Interviewer: The target is an allene oxide cyclase barrel-like domain-containing protein from Actinomycetes: MYDNLHEILTSFGADIDFENPKLGQSGWYKADLVVPDEGRVGTVDGGYRLVLHRESDGMPMVHLSETLSFPQGDVHVQAWAEFPNLSNGDWLYCPAVGISGELTGRQGFRQWRPVELGKLAEAKVILFTSPTS

The starting minibinder is: SQEVLDFALQVLREKAESRGLDPSDVDDFVTPEQAAAFAGAANPYDYMAAIKQYEEEVLEKVRRRNAGR

The predicted pose of the binder on its target:
Amino acid sequence: MYDNLHEILTSFGADIDFENPKLGQSGWYKADLVVPDEGRVGTVDGGYRLVLHRESDGMPMVHLSETLSFPQGDVHVQAWAEFPNLSNGDWLYCPAVGISGELTGRQGFRQWRPVELGKLAEAKVILFTSPTS
Amino acid sequence: SQEVLDFALQVLREKAESRGLDPSDVDDFVTPEQAAAFAGAANPYDYMAAIKQYEEEVLEKVRRRNAGR
């Protein structure tokens, strides 16, 4: 569990037009997860695709999928999000599940918000202890 | 569980902050019924649905208290 990560982009690419996004366009990113004063504790490998416009208001909706890697194990993340939330500075709350190591089967959330586009986000990763484990 | 409830409170505080509201007031307006709904969720998706169901009620009460100061 980490509540004070800096997420530092190391590479990214996109074929999406941020001014006029179209269905099927996508992006990808890789980042380091850093605890201030302790260094890198993990990595992010993720992507998103604009899949639909929401019927009620036309909001461009993306599906994102990530793998986070920590010494304790890997975490898989999937979420639906409003496209502007990838860049507007608000927290994005993404369901997460541990898929390897000590984290296997734990459920929780991966949060992030952009601080400086293309460079830096803040992040948190919390995996709850299961009631049955 | 308390861990799940604590996270729900933190999410609501973060949402309050994003709206320019005082996050320290959030806990006063979460009812036992709402807390039970958060704690009873079986998976992260049901959990976020419960927060979404109650967030406007909680945050409106915080907004009213903040406007009265």

Designer: All the structures and binding outcomes here are computer predictions, and none is measured.

Interviewer: The first step is F7L/E14L, in the binder's helix 1. F7 lies against the target's F109, I126 and F128. E14 touches the target's W91, hydrogen-bonds to Y93 and Q111, and forms a salt bridge with K124. What happens?

Designer: It comes out far behind the starting design in the prediction, with no reliable placement on the target. Leucine offers neither an aromatic face nor a charged, hydrogen-bonding tip, so either swap could be responsible. The start remains the running best.

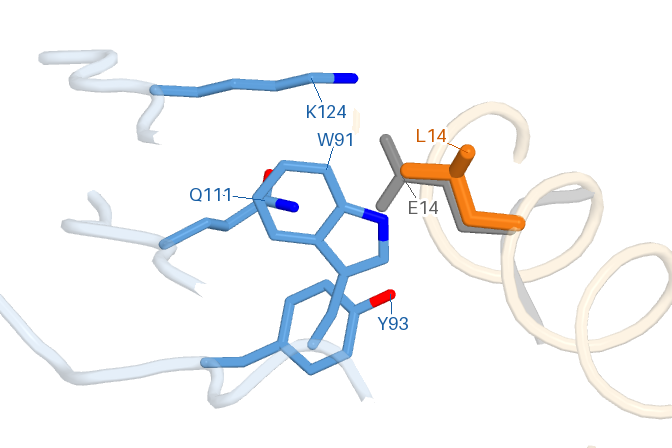
E14L is laid onto the earlier design's pose, with the old side chain gray, the new one orange, and target residues W91, Y93, Q111 and K124 blue. Only one of the repeated predictions is pictured each time, with dashes for its possible hydrogen bonds; the discussion ignores those that don't recur across predictions.

Interviewer: What about V4Y/P44S/Y45F? The binder's V4 touches target F128. In helix 4, P44 rests on the target's P95, Q107 and F109, and binder Y45 also meets P95.

Designer: That falls behind and is dropped. Its position on the target is uncertain, so there are no new contacts to read. Tyrosine may crowd position 4, or serine may lack proline's snug fit, but the effects can't be separated.

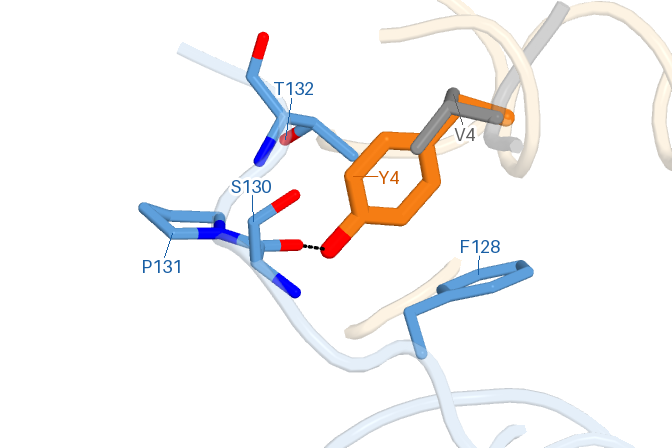
V4Y is shown with target residues F128, S130, P131 and T132.

Interviewer: Next is F7Y/Q10M/Q53M. F7 sits on the target's F109, I126 and F128. Binder Q10 only grazes target K124, and Q53 makes no lasting contact.

Designer: This comes out ahead in the prediction, and all three swaps enter the running best. Y7 keeps the ring's contacts and adds a hydrogen bond to target Q111. M10 settles against K124, plausibly along the lysine's hydrocarbon stem, while M53 stays out of the interface. The helix 1 swaps seem the likelier contributors, though this step isolates neither.

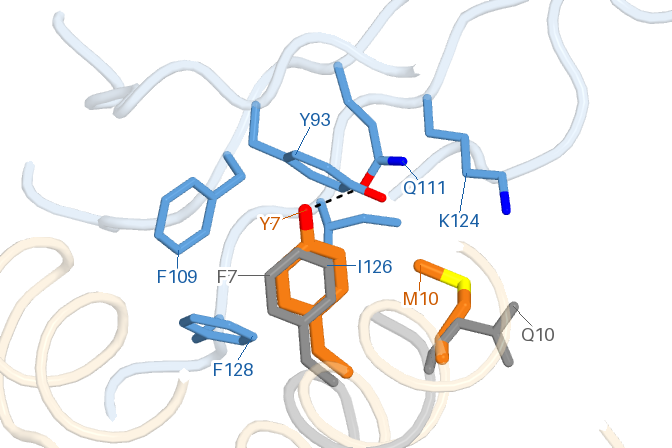
F7Y and Q10M appear among target residues Y93, F109, Q111, K124, I126 and F128.

Interviewer: And D27E, in the binder's helix 2, where the aspartate has no regular partner on the target?

Designer: It comes out about level, so D27 stays. Glutamate finds no partner either, and a slightly longer side chain with the same charge presumably matters little there.

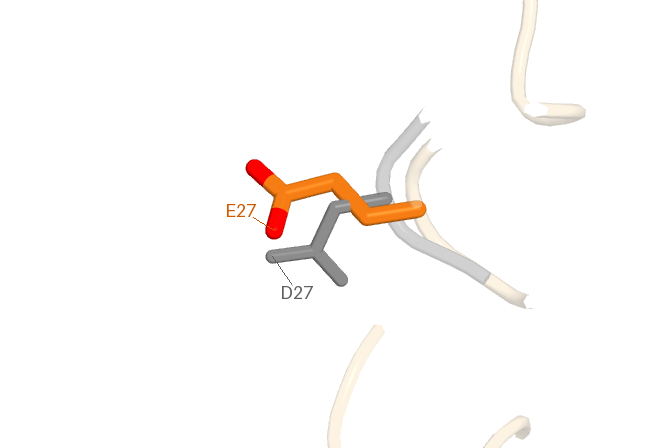
D27E is shown with no target residue close enough to draw.

Interviewer: How does V4I/Y7A/P44L fare? V4 meets target F128, Y7 covers the target's hydrophobic patch of F109, I126 and F128 while bonding to Q111, and P44 sits against the target's P95, Q107 and F109.

Designer: The prediction puts it far behind the running best, and no dependable arrangement of the complex emerges. Alanine removes both ring and hydroxyl, probably leaving a gap over the patch. The bulkier residues at 4 and 44 may add to the cost.

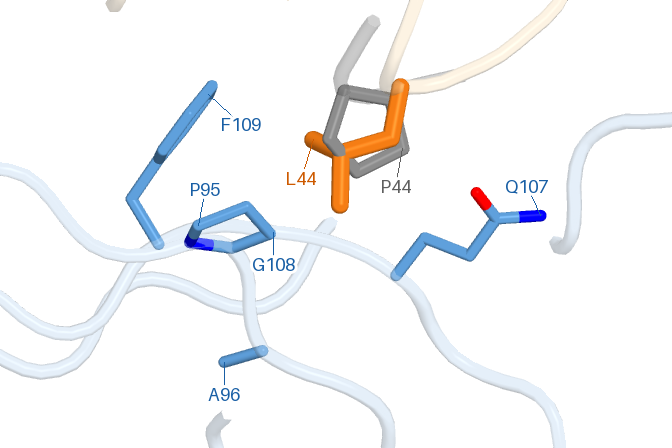
P44L is seen beside target residues P95, A96, Q107, G108 and F109.

Interviewer: Then V4F/E14Q. V4 contacts target F128, and E14 has its links to the target's W91, Y93, Q111 and K124.

Designer: This one lands behind and isn't kept. F4 still touches F128. Q14 keeps the W91 contact and the hydrogen bonds to Y93 and Q111, but its neutral amide makes no salt bridge with K124. That suggests the charge matters, although the larger residue at 4 could also contribute.

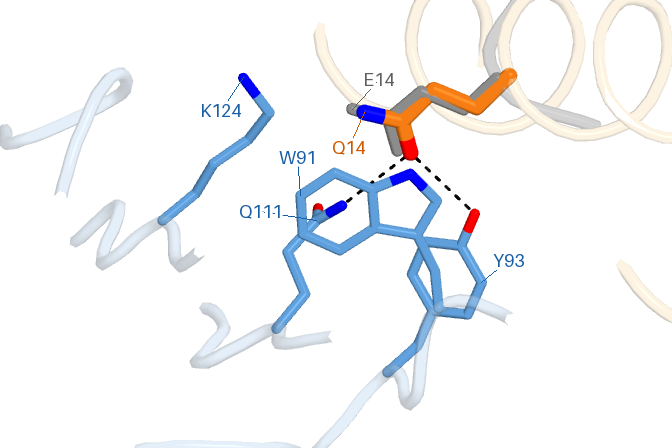
E14Q is shown with target residues W91, Y93, Q111 and K124.

Interviewer: What does Y7F do alone? The tyrosine lies on the target's hydrophobic patch and hydrogen-bonds to Q111.

Designer: It comes out behind, so Y7 stays. Phenylalanine still covers F109, I126 and F128 but loses Q111. Elsewhere, binder M10 picks up target I126 and binder Y47 picks up target F128, without making up the difference. Since only a hydroxyl is removed, its hydrogen bond probably accounts for tyrosine's predicted advantage.

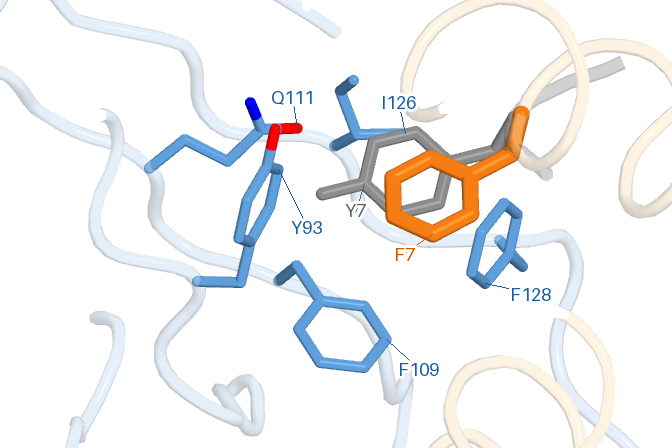
Y7F appears against target residues Y93, F109, Q111, I126 and F128.

Interviewer: And Y7L, starting from those same contacts with the patch and Q111?

Designer: Leucine ends up far behind in the prediction, without a trustworthy bound position, and is discarded. Phenylalanine also lacks the hydroxyl and costs less, so hydrophobicity alone seems insufficient. A broad, flat ring probably spans this patch in a way that a shorter, branched chain cannot.

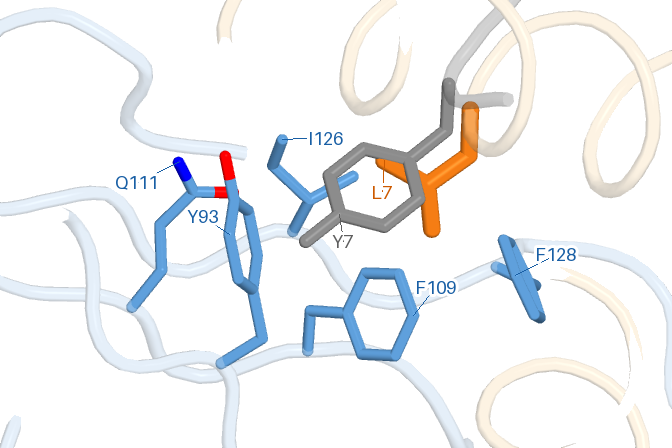
Y7L is drawn with target residues Y93, F109, Q111, I126 and F128.

Interviewer: Now Y7F/E14N/N43D. Y7 and E14 both bond to target Q111 alongside their other contacts, and N43, in a binder loop, just brushes target Q107.

Designer: The variant trails far behind the running best, and the model can't place it with confidence. Losing the hydroxyl already carries a predicted cost. Asparagine, shorter than glutamate and uncharged, may also fail to reach E14's partners. The share due to N43D is unknown.

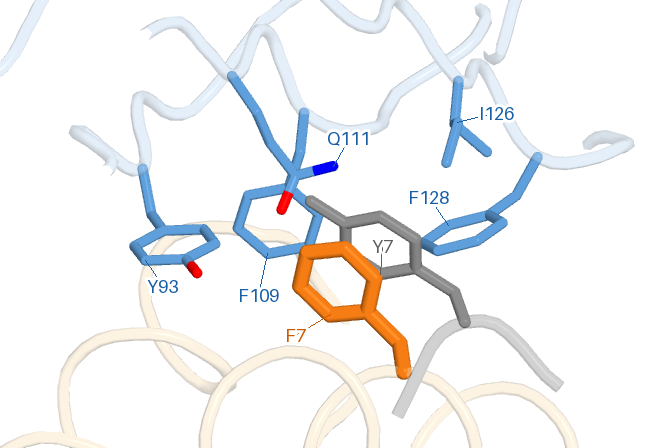
The Y7F swap of this step is shown near target residues Y93, F109, Q111, I126 and F128.

Interviewer: What about E3R/Y7M/E14M? E3 touches target F128 and hydrogen-bonds to T129, including its backbone. Y7 is on the hydrophobic patch, and E14 engages the target's W91, Y93, Q111 and K124.

Designer: It comes out far behind, with no clear binding mode, and nothing is carried forward. Arginine reverses the charge at 3, while the methionines supply neither the ring at 7 nor the carboxylate at 14. Any of these could loosen helix 1's predicted hold on the target.

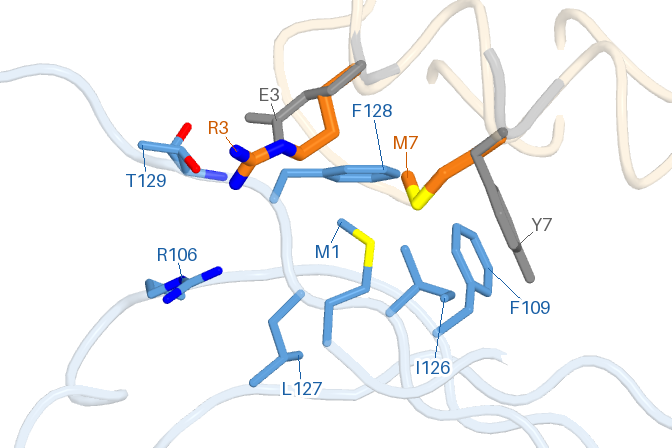
Y7M and E3R are laid onto the earlier design's pose, near target residues including F109, I126, F128 and T129.

Interviewer: Next comes V11A/E14W. The binder's V11 rests against target Y93, which is also among E14's hydrogen-bond partners.

Designer: The prediction leaves that pair far behind the running best, with its placement unresolved. Alanine likely gives up contact with Y93, and tryptophan puts a large, neutral ring system where a carboxylate meets polar groups. Either could explain the drop.

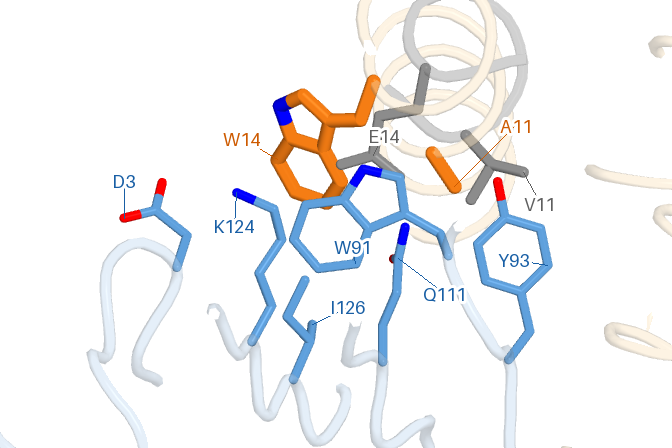
E14W and V11A are shown with target residues including W91, Y93, Q111 and K124.

Interviewer: How about E3D/M10A? E3 reaches the target's F128 and T129, and M10 leans on its K124.

Designer: It falls behind, so both residues stay as they are. Binder D3 still touches F128 but loses the hydrogen bonds to T129, and A10 has no lasting contact. Both side chains are shorter, so lost reach is a reasonable explanation, though I can't divide the cost between them.

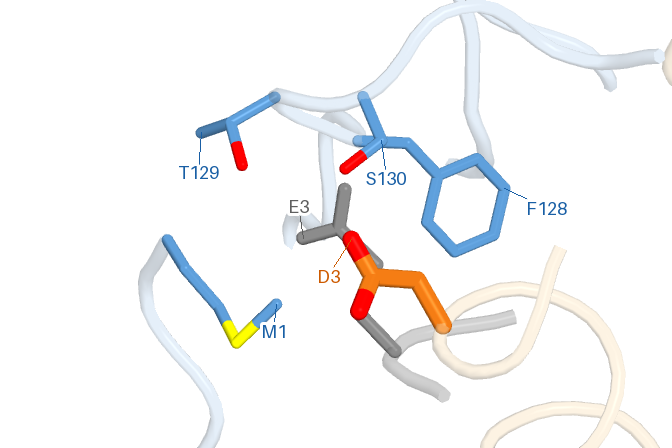
E3D appears beside target residues M1, F128, T129 and S130.

Interviewer: Then Y45T/D46E, in helix 4. In the running best, neither Y45 nor D46 holds a consistent contact with the target.

Designer: The pair comes out ahead in the prediction, and both swaps join the running best. T45 and E46 don't engage the target consistently either, so the contacts don't explain the gain.

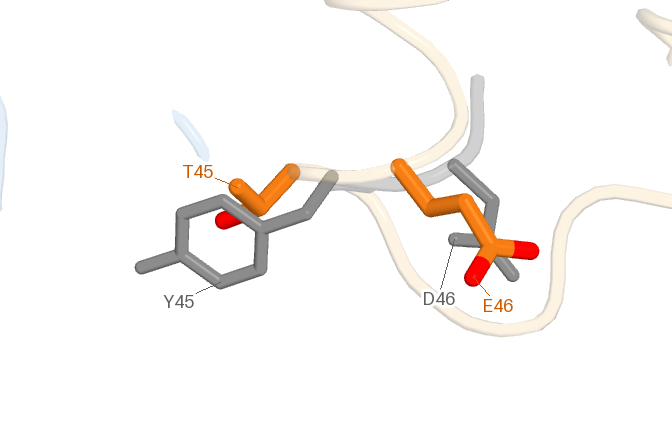
Y45T and D46E are shown with no target residue near enough to draw.

Interviewer: How does Y7K fare? The binder's tyrosine still lies across the target's F109, I126 and F128, with its hydrogen bond to Q111.

Designer: Lysine comes out far behind, so Y7 remains in the running best. The prediction gives no convincing position for this variant. Lysine's flexible stem is probably a poor substitute for a ring, and its positive tip would be costly to bury against a nonpolar surface. As with leucine, a single swap that removes the ring is enough for a large drop.

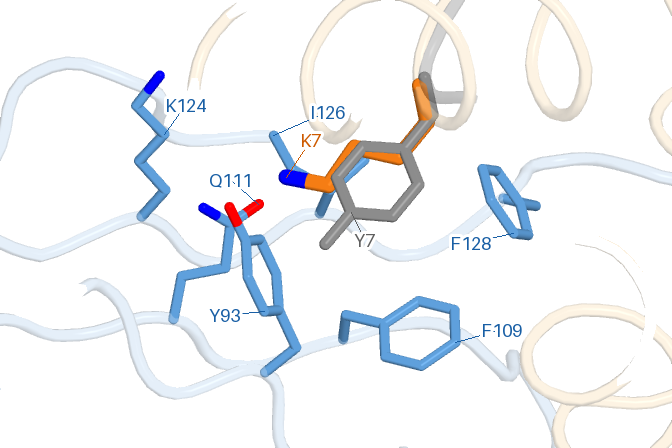
Y7K is laid onto the earlier design's pose, with target residues Y93, F109, Q111, K124, I126 and F128.

Interviewer: What happens with Y47I? That tyrosine, in the binder's helix 4, touches target F109.

Designer: Isoleucine moves the design ahead and is carried forward. I47 keeps F109 and also meets target F128. This is a single swap, so the predicted gain belongs to it. A compact, nonpolar side chain may fit against those aromatic rings more easily than a bulky tyrosine does.

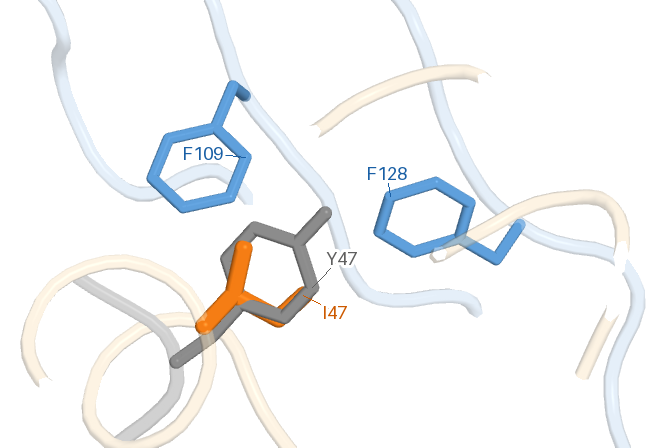
Y47I is shown with target residues F109 and F128.

Interviewer: And I47L, where the isoleucine now rests against both of those target phenylalanines?

Designer: The two come out about even in the prediction, and I47 stays. Leucine reaches the same F109 and F128. The side chains are equal in size and branch at different points, which suggests that this position responds more to moderate nonpolar bulk than to exact shape.

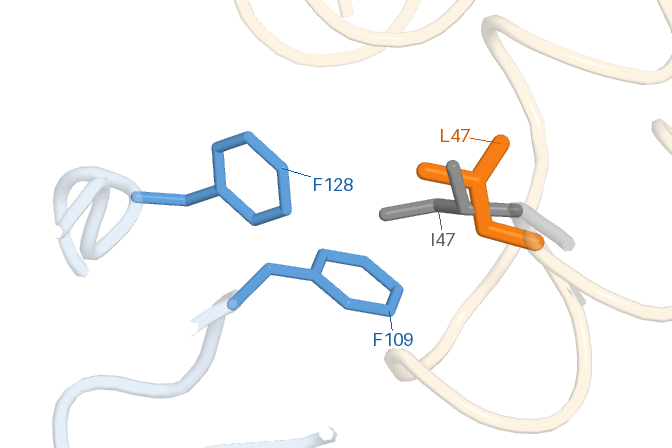
I47L appears beside target residues F109 and F128.

Interviewer: What about L9K/S24A/D27E? L9 is in the binder's helix 1, S24 and D27 are in helix 2, and none stays in touch with the target.

Designer: That lands roughly level with the running best, and none of the swaps is kept. K9, A24 and E27 also lack regular partners on the target. These positions presumably tolerate the changes because they lie outside the interface.

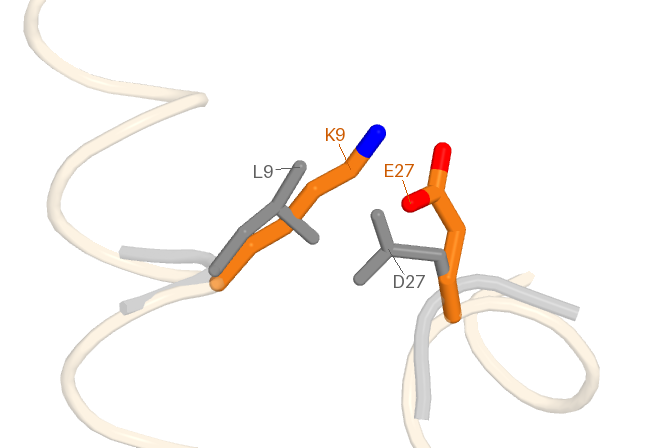
L9K and D27E are shown with no target residue close enough to draw.

Interviewer: Which design comes out best overall?

Designer: The one carrying F7Y/Q10M/Y45T/D46E/Y47I/Q53M. It comes out far ahead of the start in the prediction, and its interface is modelled with confidence. Its sequence is: SQEVLDYALMVLREKAESRGLDPSDVDDFVTPEQAAAFAGAANPTEIMAAIKMYEEEVLEKVRRRNAGR

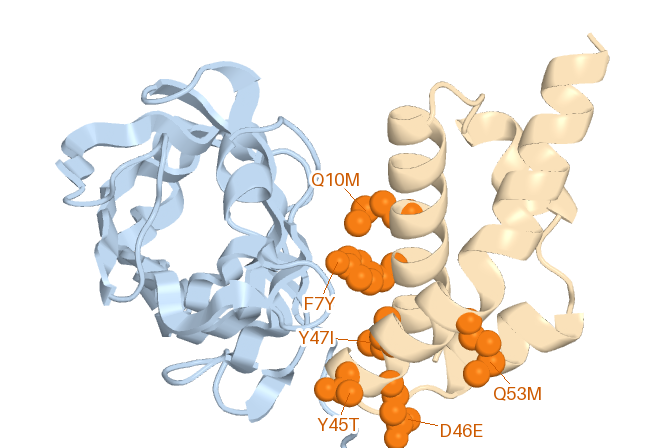
The whole final complex is shown with the target pale blue, the binder pale orange, and the side chains that differ from the start as orange spheres.

Interviewer: So what does this target want from a binder?

Designer: The predictions favor nonpolar contact over the target's strands from binder helices 1 and 4, together with well-placed polar groups. The clearest preference is for tyrosine at 7, whose ring covers the target's F109, I126 and F128 while its hydroxyl bonds to Q111. At 47 they favor isoleucine or leucine, meeting target F109 and F128.

They also favor glutamate at 14, hydrogen-bonded to target Y93 and Q111 and paired with K124, and glutamate at 3, long enough to reach target T129. Binder V4 on target F128, M10 on target K124, V11 on target Y93 and P44 on the surface around target P95 fill out the interface. The evidence for these positions is less direct, because they change only in combination. Binder M48 lies against target Y93 and F109 but is never varied.

Interviewer: And what should a design avoid?

Designer: Above all, the predictions disfavor losing the aromatic ring at 7, even for another hydrophobic side chain. Every variant that replaces E14 also comes out behind, as does every one that enlarges V4 or replaces P44, though always with other swaps present. Shortening the side chains at 3 and 10 together is disfavored too. Positions away from the target, such as 9, 24 and 27, appear to leave more freedom.